# Shaping a nanobody against yeast YDR262W

The target is the FAS1 domain-containing protein YDR262W of Saccharomyces cerevisiae: KNVVNLITFKDSNGKLHKRLAPEEIPPRLHNSQVNSYPLGYKGMRDFSRPAVNLDDILGTQQRKQQEFLAELSPLSLESKLSLVNEVQIFASYVRNDVETYNKVSDPNEDLIIIAPTNRAVSQLTLKPWQFPNNIDKLESDGATEKELDTAIQENISKFVRSHIVVYNDDKNSYKKVSPGCTLLQSIDFTESKKSDSETGGDILLKKEGEVYYVASSRDEKFHAVESIENGSNGVILMVDFTLVGP

The binder starts as this nanobody: AVQLQASGGGFVQPGGSLRLSCAASGRVFSRYAMGWFRQAPGKEREFVSAISSSGGSTYYADSVKGRFTISRDNSKNTVYLQMNSLRAEDTATYYCAKDLYGSGSYYFDYWGQGTQVTVSS

A model of the two together, with the target as the first chain:
Amino acid sequence: KNVVNLITFKDSNGKLHKRLAPEEIPPRLHNSQVNSYPLGYKGMRDFSRPAVNLDDILGTQQRKQQEFLAELSPLSLESKLSLVNEVQIFASYVRNDVETYNKVSDPNEDLIIIAPTNRAVSQLTLKPWQFPNNIDKLESDGATEKELDTAIQENISKFVRSHIVVYNDDKNSYKKVSPGCTLLQSIDFTESKKSDSETGGDILLKKEGEVYYVASSRDEKFHAVESIENGSNGVILMVDFTLVGP
Amino acid sequence: AVQLQASGGGFVQPGGSLRLSCAASGRVFSRYAMGWFRQAPGKEREFVSAISSSGGSTYYADSVKGRFTISRDNSKNTVYLQMNSLRAEDTATYYCAKDLYGSGSYYFDYWGQGTQVTVSS
């Protein structure tokens, strides 16, 4: 195996430590770490139903699918990302983008995360920190360490934010294209919009039979969602491709 | 591309010391977390130590805490492993590895040849 992952754990003083991950995902979270709900702003979220309903987004009659996926989860998407072994590379990039990490951890957000698998990220010809800013060229052109850091962080942020959708019923964060097919706007797309009149999107979501599919709107090559994880503040759709690449 | 070359292994008596070096290419070396791993014949690869890209955080396997020290010199693109109080069970081929994605992910690749450390009386 060419890739070795370290997992993070926190000691009784709150200090973070790393150790070699087992080849298998740990069976579950410890109840003592995750069973208390935050005392907070706007009170407790209702965990009797999922935070994001994909079938509502698609405009289909899908009570059966929602009920199947509507398992109670007190865990945030940040916690869920740390548990899904197949997406740990993407999860590590999320943790290195402060603004995105804050959203993924925020119990008041509702997110759709299109999480590429470790395989999908590993197959990229350039790593997410290397594009679209050409880091090798910046280095050869004499960029300072600060300039390189900034360019690398921009690359990471753009990669991560191209895979995350802020779902909000009130803001019309999606547009139905046809029955069972919806156009979504990633955070990156939303931040790049020139005017409010631009109502397109960069991500397509559709359902055929009982299977959900995702594509970039640029090439419309649909890939099956391999698994779905519900969290307290949204949903993770695992896919075996990346929505952006070099 | 970043290439890694581990060196500094050798034969040493129990209780002795050895310093391993891992030289890397590329000006963006400081963007990578780095690690040391070891593998004895017939055994699985074992994590030894890791250091953050800035050098501000270090991590050690329980079996080497207090005896081994990882450090880095970004001006020389080099990571070091100072091994003190060596024991027979430290005998292995030692490999250095860099963070695969350059983000502090601690998702390491292996490449290049390892360096042999043999601890025997």

The modelled site combines strands near the start of the target chain with helices bearing target Tyr93, Trp129 and Ile152. Numbering is sequential along each chain, not by an antibody scheme, and substitutions always belong to the binder. All structures and binding effects here are computed rather than measured.

## 1. p.Val28Thr + p.Leu100Glu

Val28 lies in CDR1 and Leu100 in CDR3; neither has assignable contacts, because the starting design cannot be reliably placed. Predicted binding becomes much stronger, making this the best design so far. Glu100 rests against target Lys127 and hydrogen-bonds through its backbone to target Trp129, while Thr28 has no steady partner. Glutamate may suit the nearby positive charge, but neither substitution is isolated.

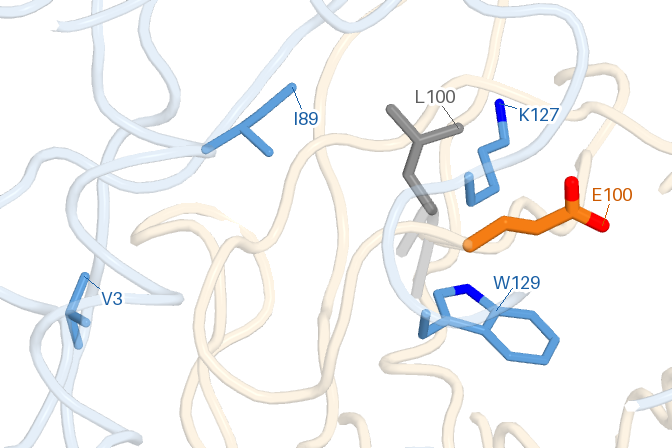
Substitution p.Leu100Glu, old side chain gray and new orange, with target Val3, Ile89, Lys127 and Trp129 in blue. In every panel, a dashed line is a polar contact in that particular model; some don't hold up in repeat predictions, and the text doesn't count them.

## 2. p.Glu100Leu + p.Gly104Ser

Glu100 contacts target Lys127 and Trp129, while Gly104 in CDR3 grazes target Ser92 and Arg95. The pair is expected to reduce affinity sharply. No dependable binding geometry remains, perhaps because this background needs the glutamate.

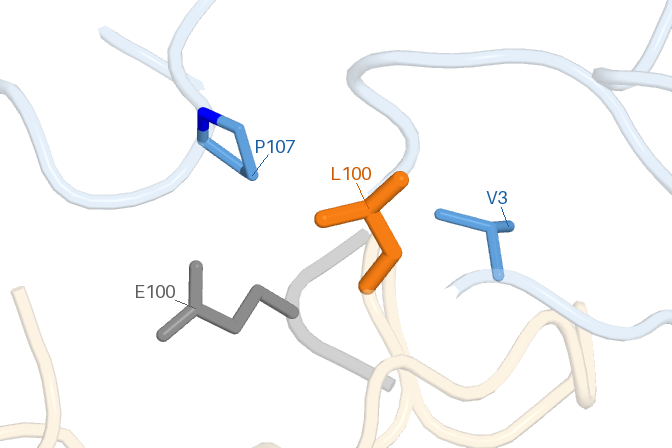
Substitution p.Glu100Leu, with the earlier binder overlaid on the new pose, beside target Val3 and Pro107.

## 3. p.Ser57Tyr + p.Glu100Leu

Ser57 in CDR2 has no lasting contact, whereas Glu100 meets target Lys127 and Trp129. Predicted binding is much weaker, and the nanobody's placement becomes uncertain. Losing glutamate, as in candidate 2, is the likelier cause.

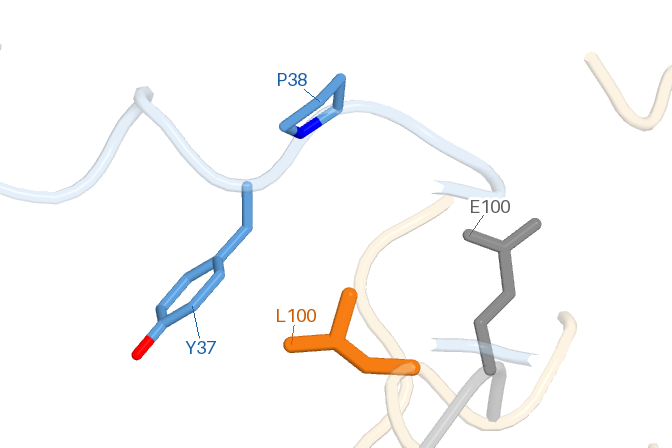
Substitution p.Glu100Leu, with the earlier binder overlaid on the new pose, beside target Tyr37 and Pro38.

## 4. p.Glu100Asp

This substitution shortens the side chain lying against target Lys127 by one methylene while keeping its charge. A large loss of affinity is expected, and no reliable arrangement emerges. Charge alone seems insufficient; glutamate's reach may matter.

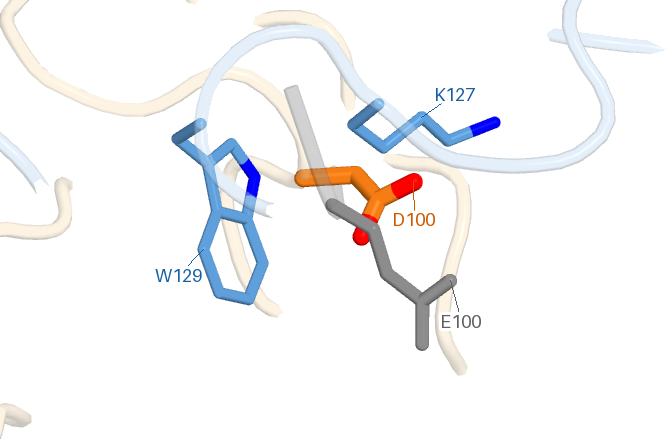
Substitution p.Glu100Asp with target Lys127 and Trp129.

## 5. p.Glu100Ile + p.Tyr106Ile

Isoleucine replaces two CDR3 residues: Glu100, beside target Lys127 and Trp129, and Tyr106, which brushes target Lys18. Predicted binding is far weaker, leaving no trustworthy contacts. The missing glutamate, the missing aromatic ring or both could be responsible.

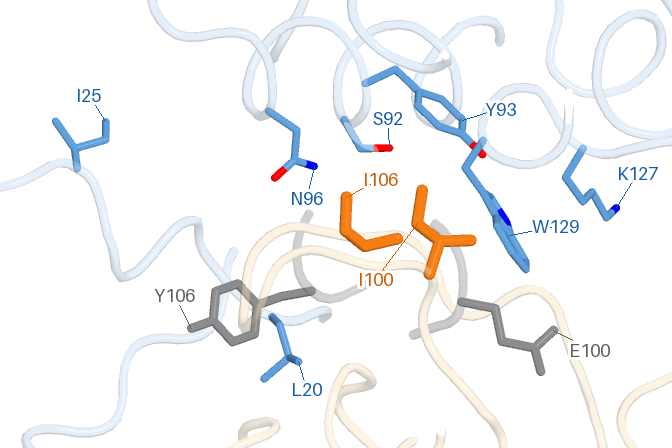
Substitutions p.Glu100Ile + p.Tyr106Ile among target residues including Leu20, Tyr93, Lys127 and Trp129.

## 6. p.Glu100Leu + p.Gly104Asp

Glu100 touches target Lys127 and Trp129, and Gly104 skims target Ser92 and Arg95. This combination is expected to enhance affinity greatly and becomes the best design so far. Leu100 keeps glutamate's contacts, while Asp104 touches as lightly as glycine.

Candidate 2 differs only by having serine at 104, so aspartate makes the difference between them. Attraction to target Arg95 is plausible, but no salt bridge appears to confirm it.

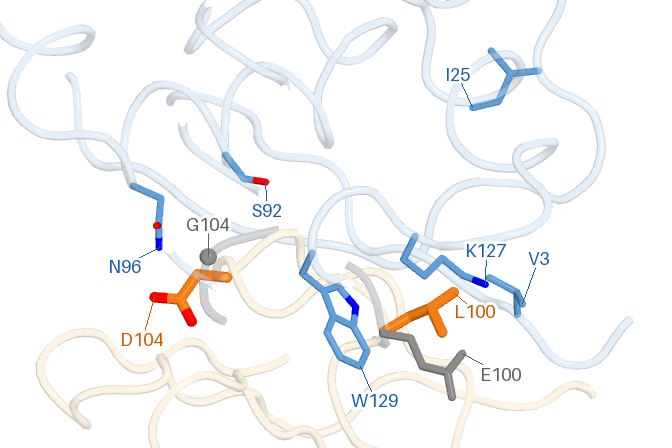
Substitutions p.Glu100Leu + p.Gly104Asp among target residues including Ser92, Asn96, Lys127 and Trp129.

## 7. p.Thr28Ile + p.Ser53Arg + p.Gly102Ala

Thr28 now leans on target Ile152, its backbone hydrogen-bonded to target Glu145. Ser53 in CDR2 lacks a steady partner, and Gly102 in CDR3 grazes target Asn96, Trp129 and Ile156. Predicted binding is stronger, and all three substitutions carry forward.

Ile28 preserves threonine's contacts, Arg53 just reaches target Asn96, and Ala102 settles against target Trp129, although binder Ser103 loses its packing against target Ser92. Alanine's methyl group on the indole ring may help, but its contribution is not isolated.

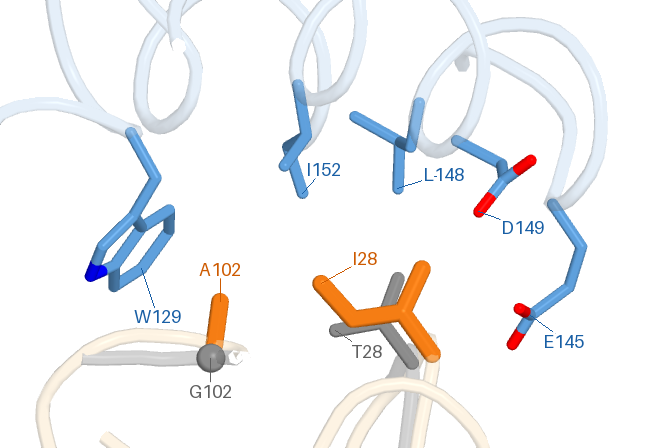
Substitutions p.Thr28Ile + p.Gly102Ala with target Trp129, Glu145, Leu148, Asp149 and Ile152.

## 8. p.Arg27His + p.Ile28Asn

In CDR1, Arg27 hydrogen-bonds to the backbone of target Ala143 and lies along target Glu145 and Leu148; Ile28 contacts target Glu145 and Ile152. Much weaker predicted binding follows, without a credible placement. Histidine lacks arginine's reach and dependable charge, and polar asparagine may suit the hydrophobic patch poorly.

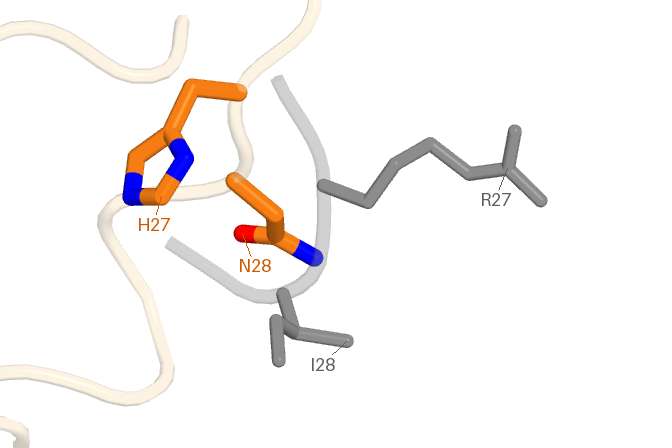
Substitutions p.Arg27His + p.Ile28Asn, with the earlier binder overlaid on the new pose and no target residue near enough to draw.

## 9. p.Tyr32Phe + p.Arg53Ser + p.Leu100Tyr

Tyr32 in CDR1 brushes target Trp129, Arg53 grazes target Asn96, and Leu100 contacts target Val3, Lys127 and Trp129. Predicted binding is essentially unchanged, so candidate 7 stays. Phe32 sits more firmly against target Trp129, Ser53 has no steady contact, and Tyr100 keeps leucine's partners. Elsewhere, binder Tyr107 gains a hydrogen bond to target Asn5, while binder Glu44 approaches like-charged target Glu23. Gains and costs may cancel.

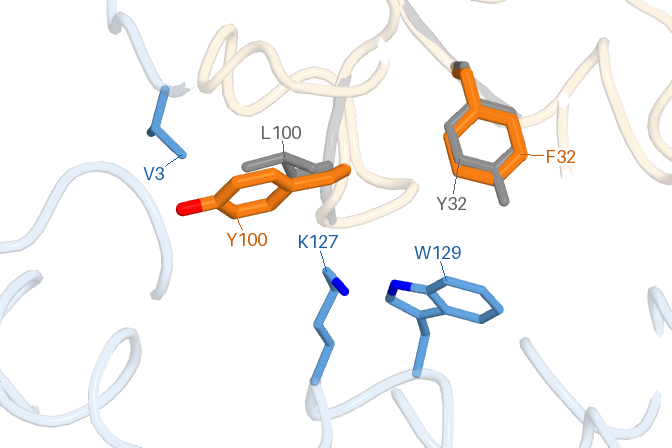
Substitutions p.Tyr32Phe + p.Leu100Tyr with target Val3, Lys127 and Trp129.

## 10. p.Arg53Ser + p.Ser57Glu + p.Leu100Asp

Arg53 skims target Asn96, Ser57 has no stable partner, and Leu100 meets target Val3, Lys127 and Trp129. Together the substitutions are expected to reduce affinity greatly. Asp100 forms a salt bridge with target Lys127 but loses target Val3, while neither Ser53 nor Glu57 engages. Binder Arg31 also loses interactions with target Asn96, Asp149 and Ile152. One salt bridge apparently cannot repay these losses.

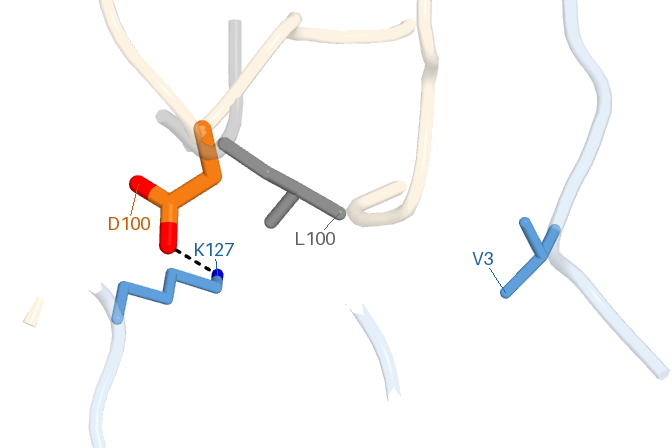
Substitution p.Leu100Asp with target Val3 and Lys127.

## 11. p.Tyr32Phe + p.Arg53Ser

Tyr32 and Arg53 make glancing contact with target Trp129 and Asn96, respectively. Predicted binding is slightly stronger, giving a new best design so far. Phe32 packs against target Trp129, Ser53 makes no lasting contact, and binder Ser103 regains its packing against target Ser92. Closer aromatic contact may explain the small gain, though either substitution could contribute.

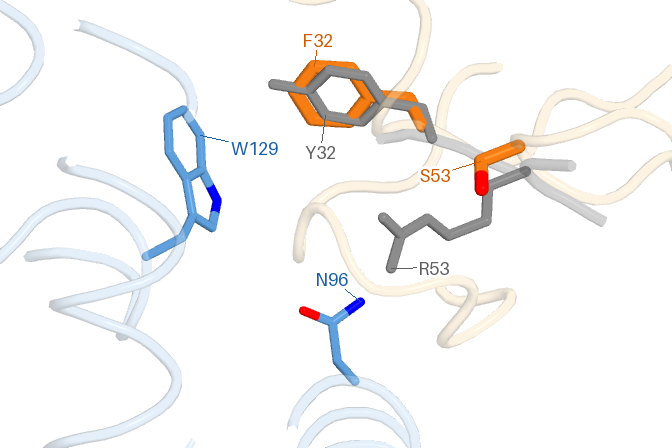
Substitutions p.Tyr32Phe + p.Arg53Ser with target Asn96 and Trp129.

## 12. p.Ser103Tyr + p.Tyr107Arg

In CDR3, Ser103 touches target Ser92 and Tyr93, hydrogen-bonding to the former. Tyr107 lies among target Asn5, Gln88, Ile89 and Asn118, hydrogen-bonding to the last. Predicted binding weakens greatly.

Tyr103 instead contacts target Asn96, Asp149, Ile152 and Ile156. Arg107 forms a salt bridge with target Glu24 but abandons target Gln88 and Asn118, and binder Arg27 and Ile28 both lose target Leu148. The bulkier residue at 103, the lost ring at 107 or both probably disturb the fit.

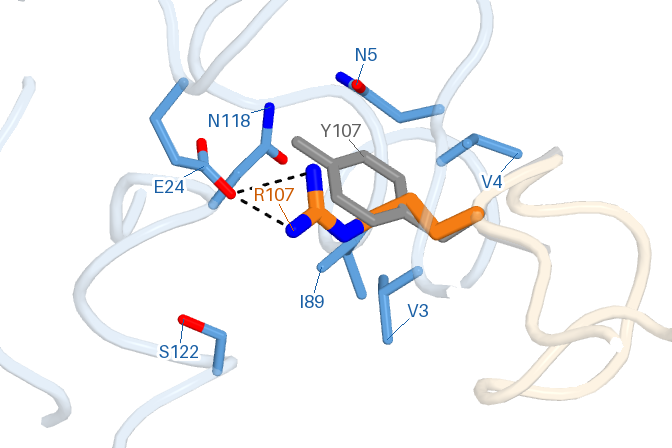
Substitution p.Tyr107Arg among target residues including Asn5, Glu24, Ile89 and Asn118.

## 13. p.Leu100Met

Leu100 rests against target Val3 and Lys127, with its backbone hydrogen-bonded to target Trp129. Expected affinity is about the same, and leucine stays. Met100 reproduces all three contacts, suggesting that a similarly sized hydrophobic chain can do the same job.

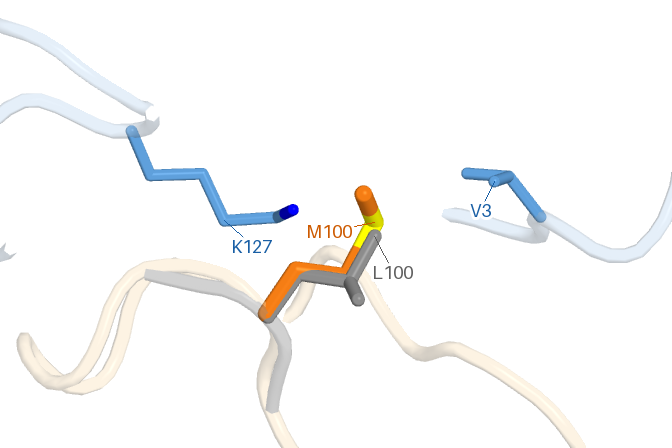
Substitution p.Leu100Met with target Val3 and Lys127.

## 14. p.Ile28Val + p.Phe32Tyr + p.Leu100Glu

All three outgoing residues touch target Trp129; Ile28 also meets target Leu148 and Ile152, and Leu100 target Val3 and Lys127. Predicted binding hardly changes, and the substitutions are not kept. Val28 contacts target Glu145 and Ile152, Tyr32 only grazes target Trp129, and Glu100 loses target Val3. A new salt bridge from binder Arg27 to target Glu145 may offset the thinner packing.

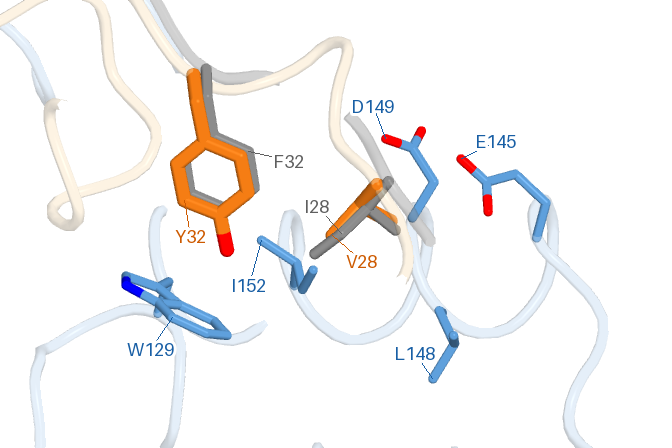
Substitutions p.Ile28Val + p.Phe32Tyr with target Trp129, Glu145, Leu148, Asp149 and Ile152.

## 15. p.Phe32Tyr + p.Leu100Asp + p.Asp104Asn

Phe32 lies against target Trp129, Leu100 meets target Val3, Lys127 and Trp129, and Asp104 brushes target Ser92 and Arg95. The set is expected to reduce affinity severely, and the binder cannot be placed with confidence. Since candidate 14 tolerates Tyr32, suspicion falls on Asp100 and the lost charge at 104.

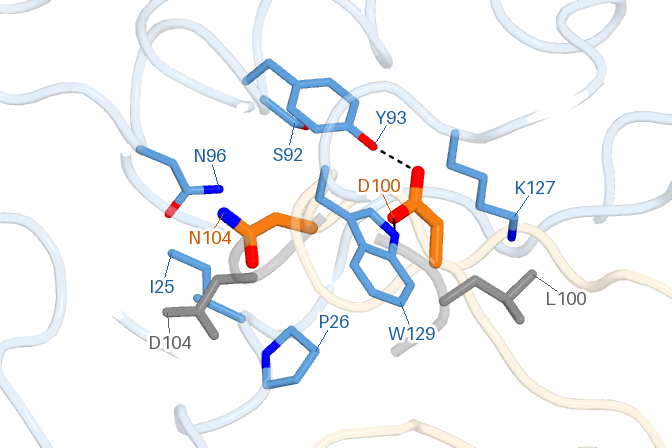
Substitutions p.Leu100Asp + p.Asp104Asn among target residues including Ser92, Asn96, Lys127 and Trp129.

## What this target wants from a binder

The best design overall is candidate 11: AVQLQASGGGFVQPGGSLRLSCAASGRIFSRFAMGWFRQAPGKEREFVSAISSSGGSTYYADSVKGRFTISRDNSKNTVYLQMNSLRAEDTATYYCAKDLYASDSYYFDYWGQGTQVTVSS

It differs from the start by p.Val28Ile + p.Tyr32Phe + p.Gly102Ala + p.Gly104Asp, with much stronger predicted binding and a confidently modelled interface.

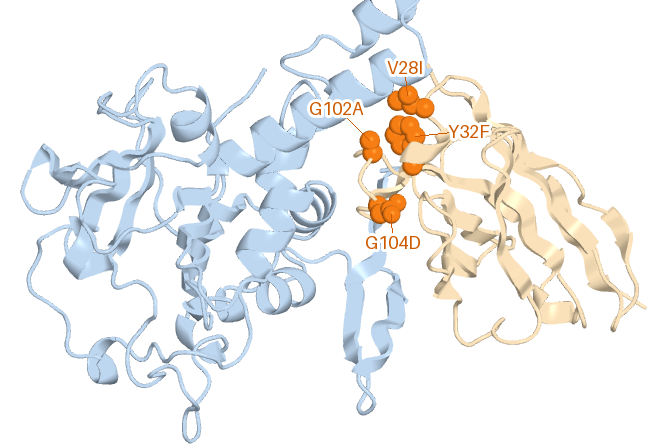
The final complex, target pale blue and binder pale orange, with side chains that differ from the start as orange spheres.

The predictions favor nonpolar side chains around target Trp129, supplied by binder Ile28, Phe32 and Ala102. Beside them, binder Arg27 hydrogen-bonds to the target backbone, and binder Arg31 forms a salt bridge with target Asp149. In CDR3, they favor keeping small, polar Ser103 and aromatic Tyr107. Binder Tyr101 packs broadly, while the backbones of binder Tyr106, Phe108 and Tyr110 pair with target Leu6, Val4 and Asn2. Framework Phe37 and Phe47 cover target Leu6 and Leu20, though alternatives there are untested.

Aspartate is favored at binder position 104 despite its sparse contacts. With it present, position 100 accepts leucine, methionine, tyrosine or glutamate. The predictions argue against aspartate at 100, against replacing Arg27 and Ile28 together with histidine and asparagine, and against trading established packing for a new salt bridge.